Researcher: The starting design is a 94-residue helical minibinder against phosphoribosylanthranilate isomerase from Spirosomataceae.

Target: MLKKEVLVNGISNLSDARYCAGMFVDYLCFELNADHPDFIPVEKMVEIKNWVSGPKIGGRISNWPEELTNEQWQDLGLDFIIIDDISLINASRARVGELFFEVKESSDTQDLDNFEHILISDDSLVGQINHASLFVGGNIGLDNLEEKVENEAIKGLALKGNHEDKPGESKYEDLMDVLEALEEED

Starting binder: MRKLTEREREVVRNFIENGEEALRGLADSEDRAYLAVNMYNAAKRVVGEMSEEERNLFFIILERIERKDYDEVYEEVEKLINELIEILKKRLAQ

Co-folded model of the target and the binder:
Amino acid sequence: MLKKEVLVNGISNLSDARYCAGMFVDYLCFELNADHPDFIPVEKMVEIKNWVSGPKIGGRISNWPEELTNEQWQDLGLDFIIIDDISLINASRARVGELFFEVKESSDTQDLDNFEHILISDDSLVGQINHASLFVGGNIGLDNLEEKVENEAIKGLALKGNHEDKPGESKYEDLMDVLEALEEED
Amino acid sequence: MRKLTEREREVVRNFIENGEEALRGLADSEDRAYLAVNMYNAAKRVVGEMSEEERNLFFIILERIERKDYDEVYEEVEKLINELIEILKKRLAQ
Repeated sequence: MLKKEVLVNGISNLSDARYCAGMFVDYLCFELNADHPDFIPVEKMVEIKNWVSGPKIGGRISNWPEELTNEQWQDLGLDFIIIDDISLINASRARVGELFFEVKESSDTQDLDNFEHILISDDSLVGQINHASLFVGGNIGLDNLEEKVENEAIKGLALKGNHEDKPGESKYEDLMDVLEALEEED
Repeated sequence: MRKLTEREREVVRNFIENGEEALRGLADSEDRAYLAVNMYNAAKRVVGEMSEEERNLFFIILERIERKDYDEVYEEVEKLINELIEILKKRLAQ
């Protein structure tokens, strides 16, 4: 098991999703915004999701795609969605059971209790967020990991998935190195 | 040996099912090879020690994945998946 809860953003292939599941990652997140470099079409997400159980499966949404109905989204069985715009709450609640709200600036701190989880990528916001389920992303590497693990205000970490041709092969500060450093056993 | 959490049990059941489906021909050579490696790593985390035979199969398969020679380890992948299914089923029963 891992020392903190972990969300992995930008899952793009089945082998990485299975790797994360076997490492007991808590949340696997697909990038569903077409303008994002890590974008995955819904059809590809479904292909991957159908093979993996254990972690909760979700997506990042800044604008809900128009091609699916509420019922079709519900039938996909996504566990969570990450949004960054308050106006998306109602549409998102109609489709999934858990919401992450991504706070990008200190001014975005109103009504955080409306969300199961809060996500930040800017460490300077940790002290400004009072929420039972705060996830911290951004620049996470071996040199700052222990500090984040020891911080009781942080419930979980948000890590970035690999986009290399060879799953499991990586550069410095990659997902595999961070997850191995997070293992509790022994 | 400690009892697995419900989440660990769900992950283990998923790998067993994926392994059985791969053995029925529901995965191509590349997918089967990566599945075997991921099953091995998951099994090691929930069982601890792996036998010398399983470790040898794992490393042979890893080497071929790096060279993209997935068809050349077809038998090794099949053997490792079969063994991992049995190990995981036994662990799940505990």

How does it sit?

Modeller: Binder helix 1 lies against two target loop stretches, Phe24 to Asp26 and Val52 to Gly54, and reaches the target's Trp51. Binder helix 2 follows the target helix carrying Ser15 to Met23. These structures are predicted, and every binding outcome is computed from them rather than measured. Each mutant is compared with the template, the best design so far.

Researcher: What does Glu10Thr+Phe15Gln+Leu26Tyr do to the binder?

Modeller: It brings a large predicted loss, with no reliable bound arrangement. In helix 1, Glu10 rested against target Ser53 and Gly54, and Phe15 against target Arg18 and Gly22. Leu26, in a loop, had no consistent target contact. Losing the aromatic ring may matter, but the swaps cannot be separated here.

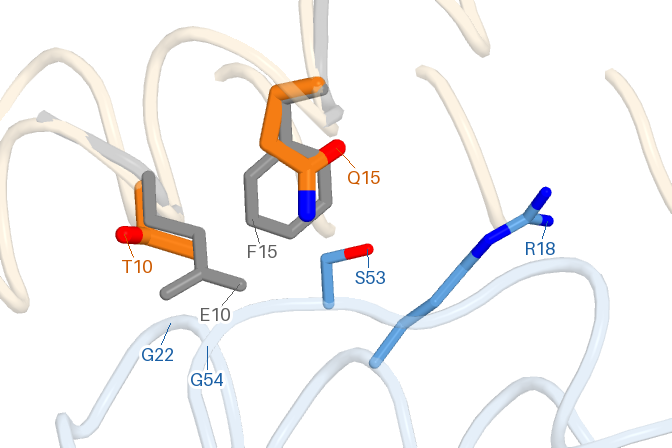
Glu10Thr+Phe15Gln overlaid on the template's pose, with old side chains gray, new ones orange, and target Arg18, Gly22, Ser53 and Gly54 blue. In every panel, a dashed line is a polar contact in that particular model; the discussion ignores those that don't recur across predictions.

Researcher: And Phe15Met alone?

Modeller: Predicted binding is sharply reduced, and the binder's placement becomes uncertain. Methionine is still hydrophobic, so the surface at target Arg18 and Gly22 seems to prefer a flat, rigid ring to a flexible chain.

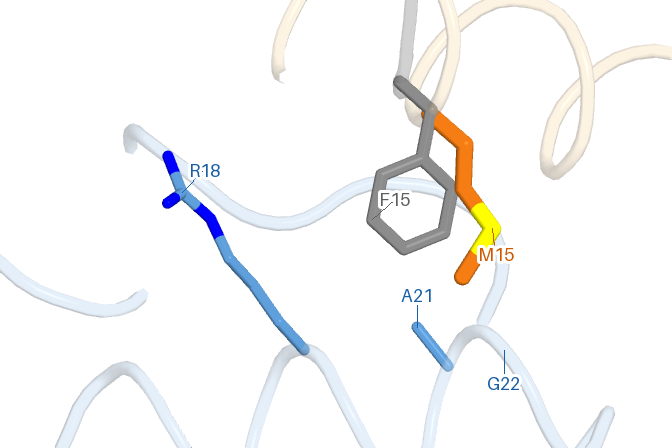
Phe15Met beside target Arg18, Ala21 and Gly22.

Researcher: How does Asn14Asp fare?

Modeller: It is expected to reduce affinity greatly. Asn14, in helix 1, hydrogen-bonded to the backbone of target Trp51 and Ser53, whereas the mutant has no dependable docking. Aspartate has a similar shape, but its side chain cannot donate a hydrogen bond, and its charge probably sits badly near backbone carbonyls.

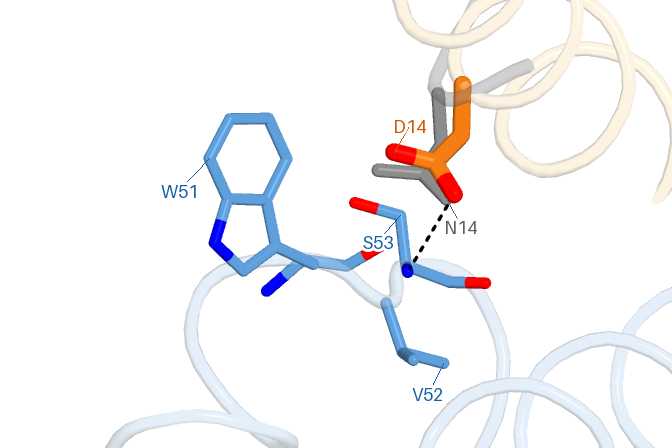
Asn14Asp with target Trp51, Val52 and Ser53.

Researcher: What about Asn14Val+Asn18Asp+Leu35Tyr?

Modeller: A large predicted loss, without a credible complex. Besides Asn14's bonds, the template has binder Asn18 hydrogen-bonding to target Arg18 and the Trp51 backbone, and Leu35 of helix 2 leaning on that arginine. Removing two amides could undo this network, though the bulkier tyrosine may also contribute.

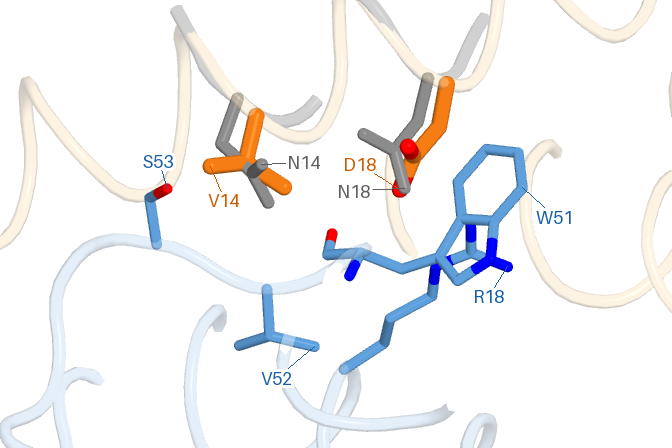
Asn14Val+Asn18Asp overlaid on the template's pose, near target Arg18 and Trp51 to Ser53.

Researcher: What comes of Glu8Val+Ala42Tyr+Glu66Gln?

Modeller: Predicted binding falls steeply, and no clear placement emerges. Glu8 in helix 1 lay against target Met1 and Phe24, Ala42 in helix 2 only grazed target Gly22, and Glu66 in helix 3 had no regular target partner. Tyrosine might crowd the target helix, but no single swap can be blamed.

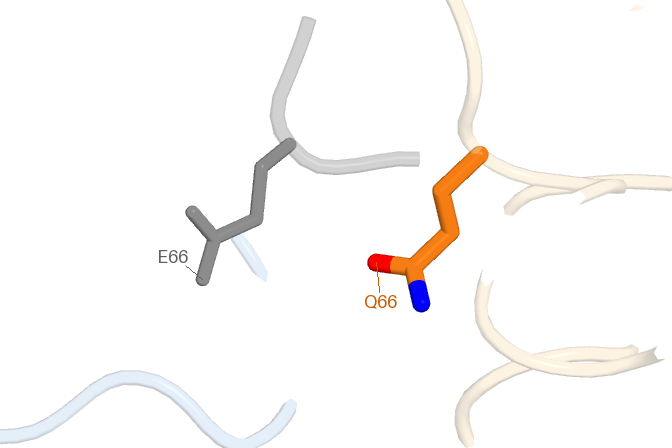
Glu66Gln overlaid on the template's pose, with no target residue close enough to draw.

Researcher: And Glu21Leu?

Modeller: That is expected to enhance affinity greatly, and the mutant becomes the template. Both residues at this helix 1 position touch target Trp51. Leucine presumably gives the indole ring a better hydrophobic partner, without the cost of partly burying a charge.

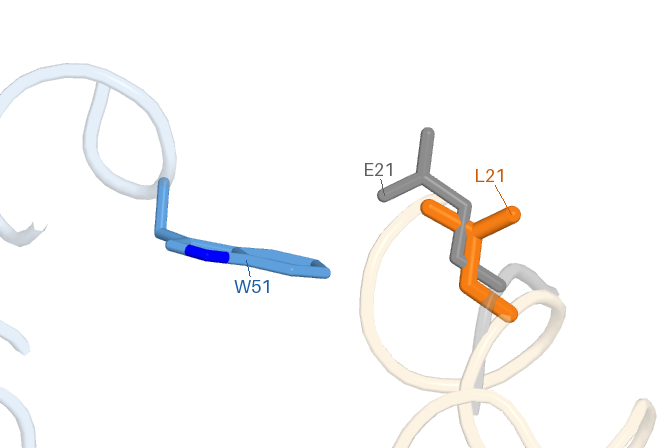
Glu21Leu beside target Trp51.

Researcher: What does Arg7Lys do?

Modeller: Predicted binding is improved, so Lys7 joins Leu21 in the template. From helix 1, lysine keeps arginine's salt bridge to target Asp26 and its hydrogen bond to the Phe24 backbone. It lacks the bond to target Val25 here, and leans on Phe24 instead of Asp26 and Gly54. The slimmer tip may fit more easily, though the contacts do not settle why.

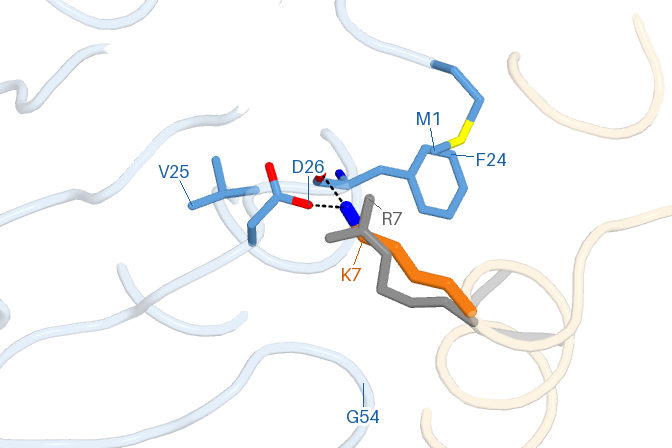
Arg7Lys among target Met1, Phe24, Val25, Asp26 and Gly54.

Researcher: How about Arg45Met?

Modeller: A large predicted loss follows, leaving the docking unresolved. Arg45, in helix 2, lay against target Met23 and formed a salt bridge with target Glu183. Methionine can offer nonpolar contact but no charge, which suggests the salt bridge matters.

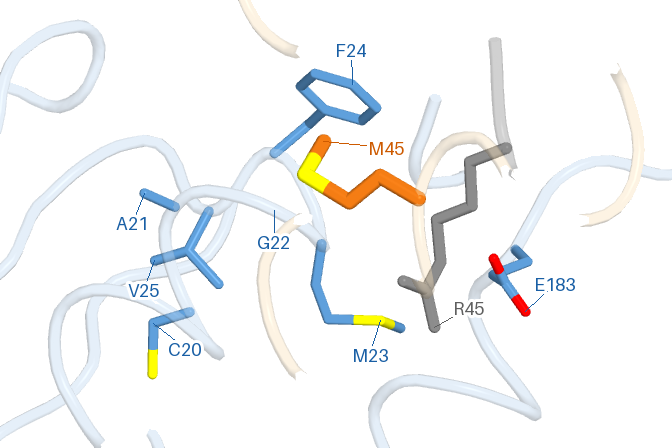
Arg45Met overlaid on the template's pose, near target Met23, Phe24 and Glu183.

Researcher: And Lys7Arg+Glu10Val+Phe15Ser?

Modeller: Affinity is expected to drop sharply, and the binder finds no convincing position. This undoes the lysine swap and changes the residues facing target Ser53, Gly54, Arg18 and Gly22. Given Phe15Met, the missing ring is a plausible cause, but it is not isolated.

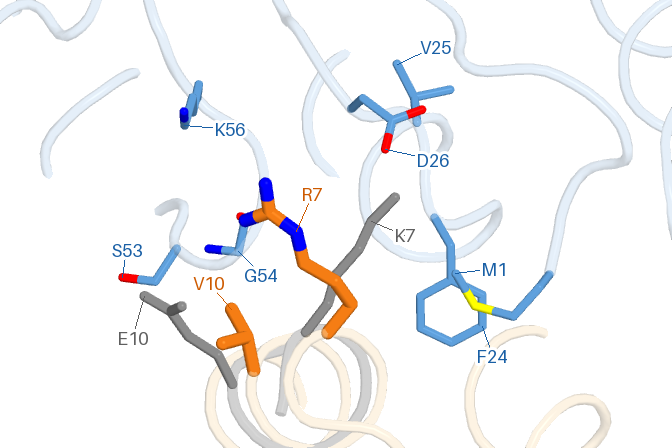
Lys7Arg+Glu10Val overlaid on the template's pose, near target Phe24, Asp26, Ser53 and Gly54.

Researcher: What about Leu35Tyr by itself?

Modeller: Predicted binding is greatly reduced. Tyrosine still touches target Arg18, as leucine did, but contacts disappear elsewhere. Binder Lys7 stops packing against target Phe24, Asn14 loses its bond to the target's Ser53 backbone, and Asn18 loses its bond to target Arg18. The larger ring may shift the binder enough to loosen helix 1.

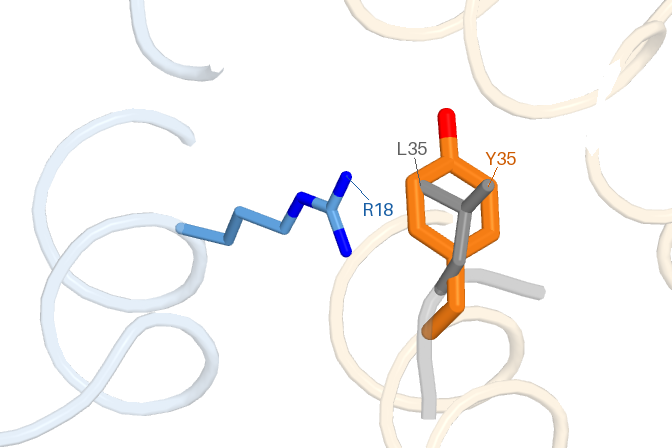
Leu35Tyr beside target Arg18.

Researcher: What happens with Asp31Glu?

Modeller: Predicted binding is essentially unchanged, and the template keeps Asp31. Either acid forms a salt bridge from helix 2 to target Arg18, whose flexible side chain probably accommodates the extra length.

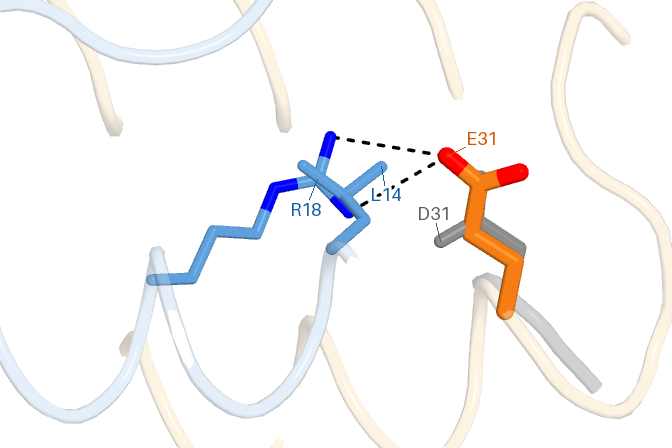
Asp31Glu with target Leu14 and Arg18.

Researcher: And Glu8Met?

Modeller: It gives a large predicted loss, with no trustworthy placement. Glu8 touched target Met1 and Phe24, nonpolar neighbours that might seem to suit methionine, so the contacts do not explain this result.

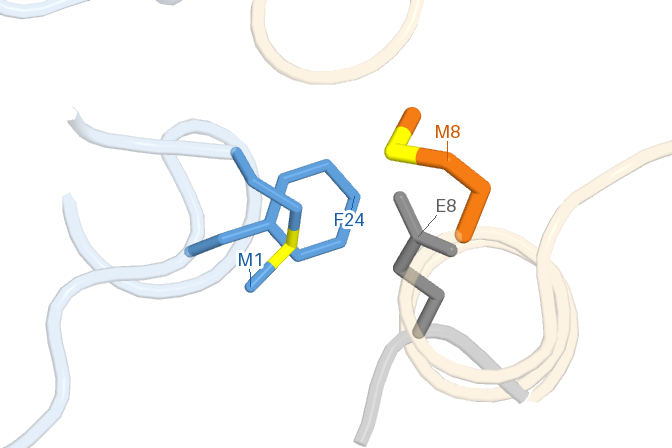
Glu8Met overlaid on the template's pose, beside target Met1 and Phe24.

Researcher: How does Arg13Glu+Asn41Val+Glu83Ser fare?

Modeller: It is a predicted gain, and all three swaps enter the template. Asn41 in helix 2 had no consistent target contact, but Val41 nestles against target Tyr19 and Met23. Binder Ala42 now rests on target Gly22, while Asn14 loses its bond to the target's Ser53 backbone. Binder positions 13 and 83, in helices 1 and 4, make no lasting target contact before or after. The added hydrophobic packing is the likeliest explanation, although no mutant isolates it.

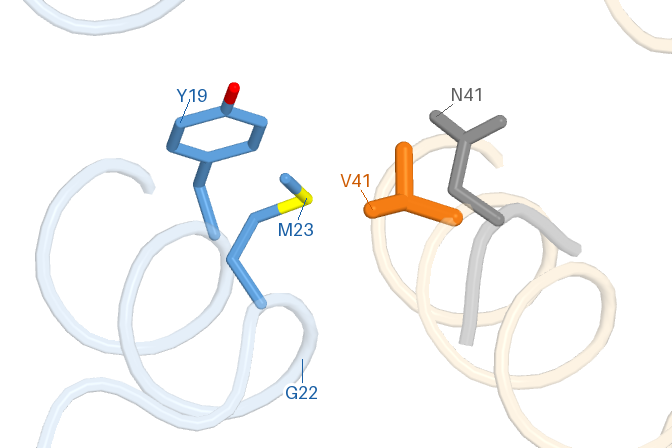
Asn41Val with target Tyr19, Gly22 and Met23.

Researcher: What does Val11Tyr do?

Modeller: It is expected to reduce affinity severely, and the complex becomes uncertain. Val11, in helix 1, sat against target Phe24, probably in a space too tight for a tyrosine ring.

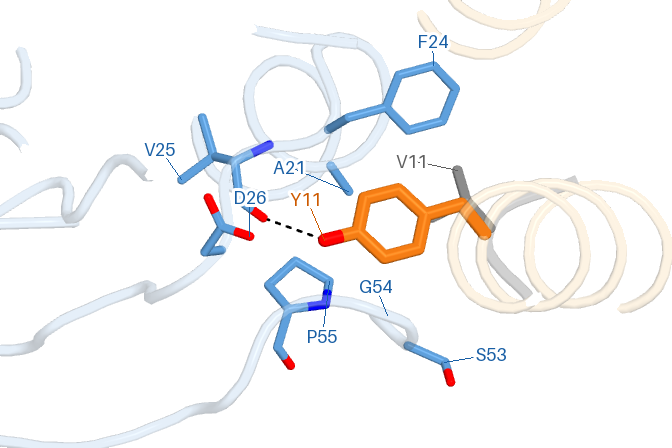
Val11Tyr among target Ala21, Phe24 to Asp26, and Ser53 to Pro55.

Researcher: And Glu8Met on the current template?

Modeller: Again the predicted loss is large, with no reliable docking. Glu8 still touches target Met1 and Phe24 in this template, and the three added swaps do not compensate for replacing it.

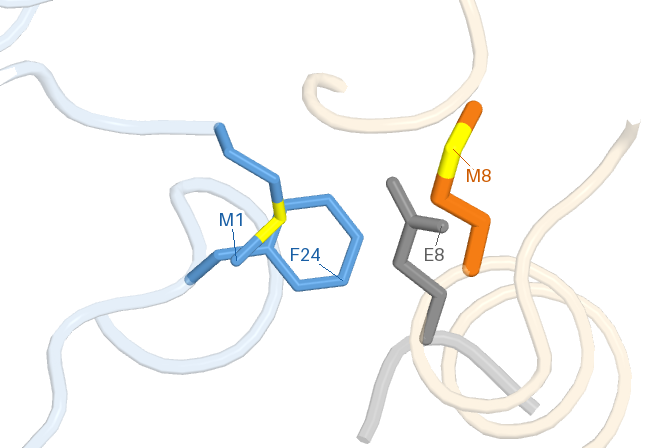
Glu8Met overlaid on the current template's pose, near target Met1 and Phe24.

Researcher: What about Lys7Glu+Glu8Gln+Glu10Asp?

Modeller: Predicted binding is heavily reduced, and no bound position is well supported. Glu7 puts an acid where lysine paired with target Asp26, which likely causes repulsion. Gln8 removes a charge beside target Met1 and Phe24, and Asp10 shortens a side chain that, in this template, hydrogen-bonds to the target's Gly54 backbone. Any of these could contribute.

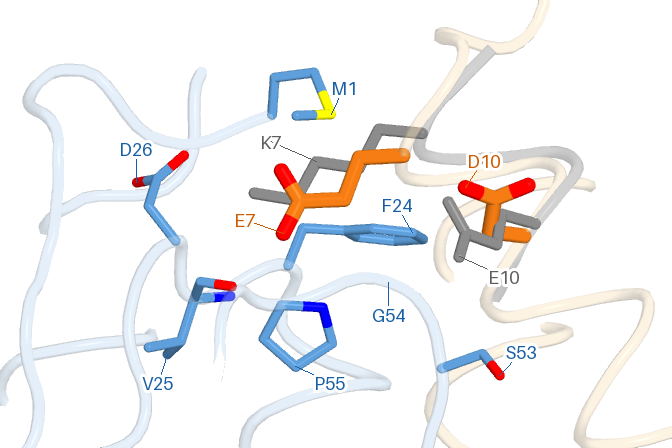
Lys7Glu+Glu10Asp overlaid on the template's pose, near target Phe24, Asp26, Ser53 and Gly54.

Researcher: Which design comes out best overall?

Modeller: The one carrying Arg7Lys+Arg13Glu+Glu21Leu+Asn41Val+Glu83Ser. It shows a large predicted gain over the start, and its interface is modelled with confidence.

Final binder: MRKLTEKEREVVENFIENGELALRGLADSEDRAYLAVNMYVAAKRVVGEMSEEERNLFFIILERIERKDYDEVYEEVEKLINSLIEILKKRLAQ

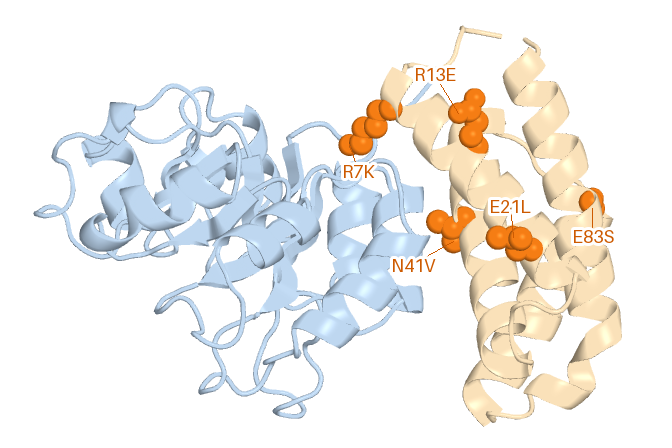
The final complex, with the target pale blue, the binder pale orange, and side chains that differ from the start as orange spheres.

Researcher: So what does this target want from a binder?

Modeller: The predictions favor closely fitted hydrophobic contacts, supported by specific polar ones. On helix 1, they favor compact Val11 against target Phe24, aromatic Phe15 against target Arg18 and Gly22, and nonpolar Leu21 against target Trp51. Binder position 14 prefers an amide for hydrogen bonding around target Trp51 and Ser53. Glu8 is worth keeping, though the reason is unclear, while Glu10 and Asn18 change only in combinations, so their own roles remain open.

On helix 2, leucine is preferred to tyrosine at 35, and either acid serves at 31, both facing target Arg18. A small hydrophobic residue at 41 probably helps cover target Tyr19 and Met23. Binder Asn38 hydrogen-bonds to target Ser15, but no mutant tests it.

Positive charges are favored at binder position 7, preferably lysine, opposite target Asp26, and at 45 opposite target Glu183. The predictions argue against removing those charges, giving up the ring at 15, placing an acid at 14 or methionine at 8, and putting bulky tyrosine at 11 or 35.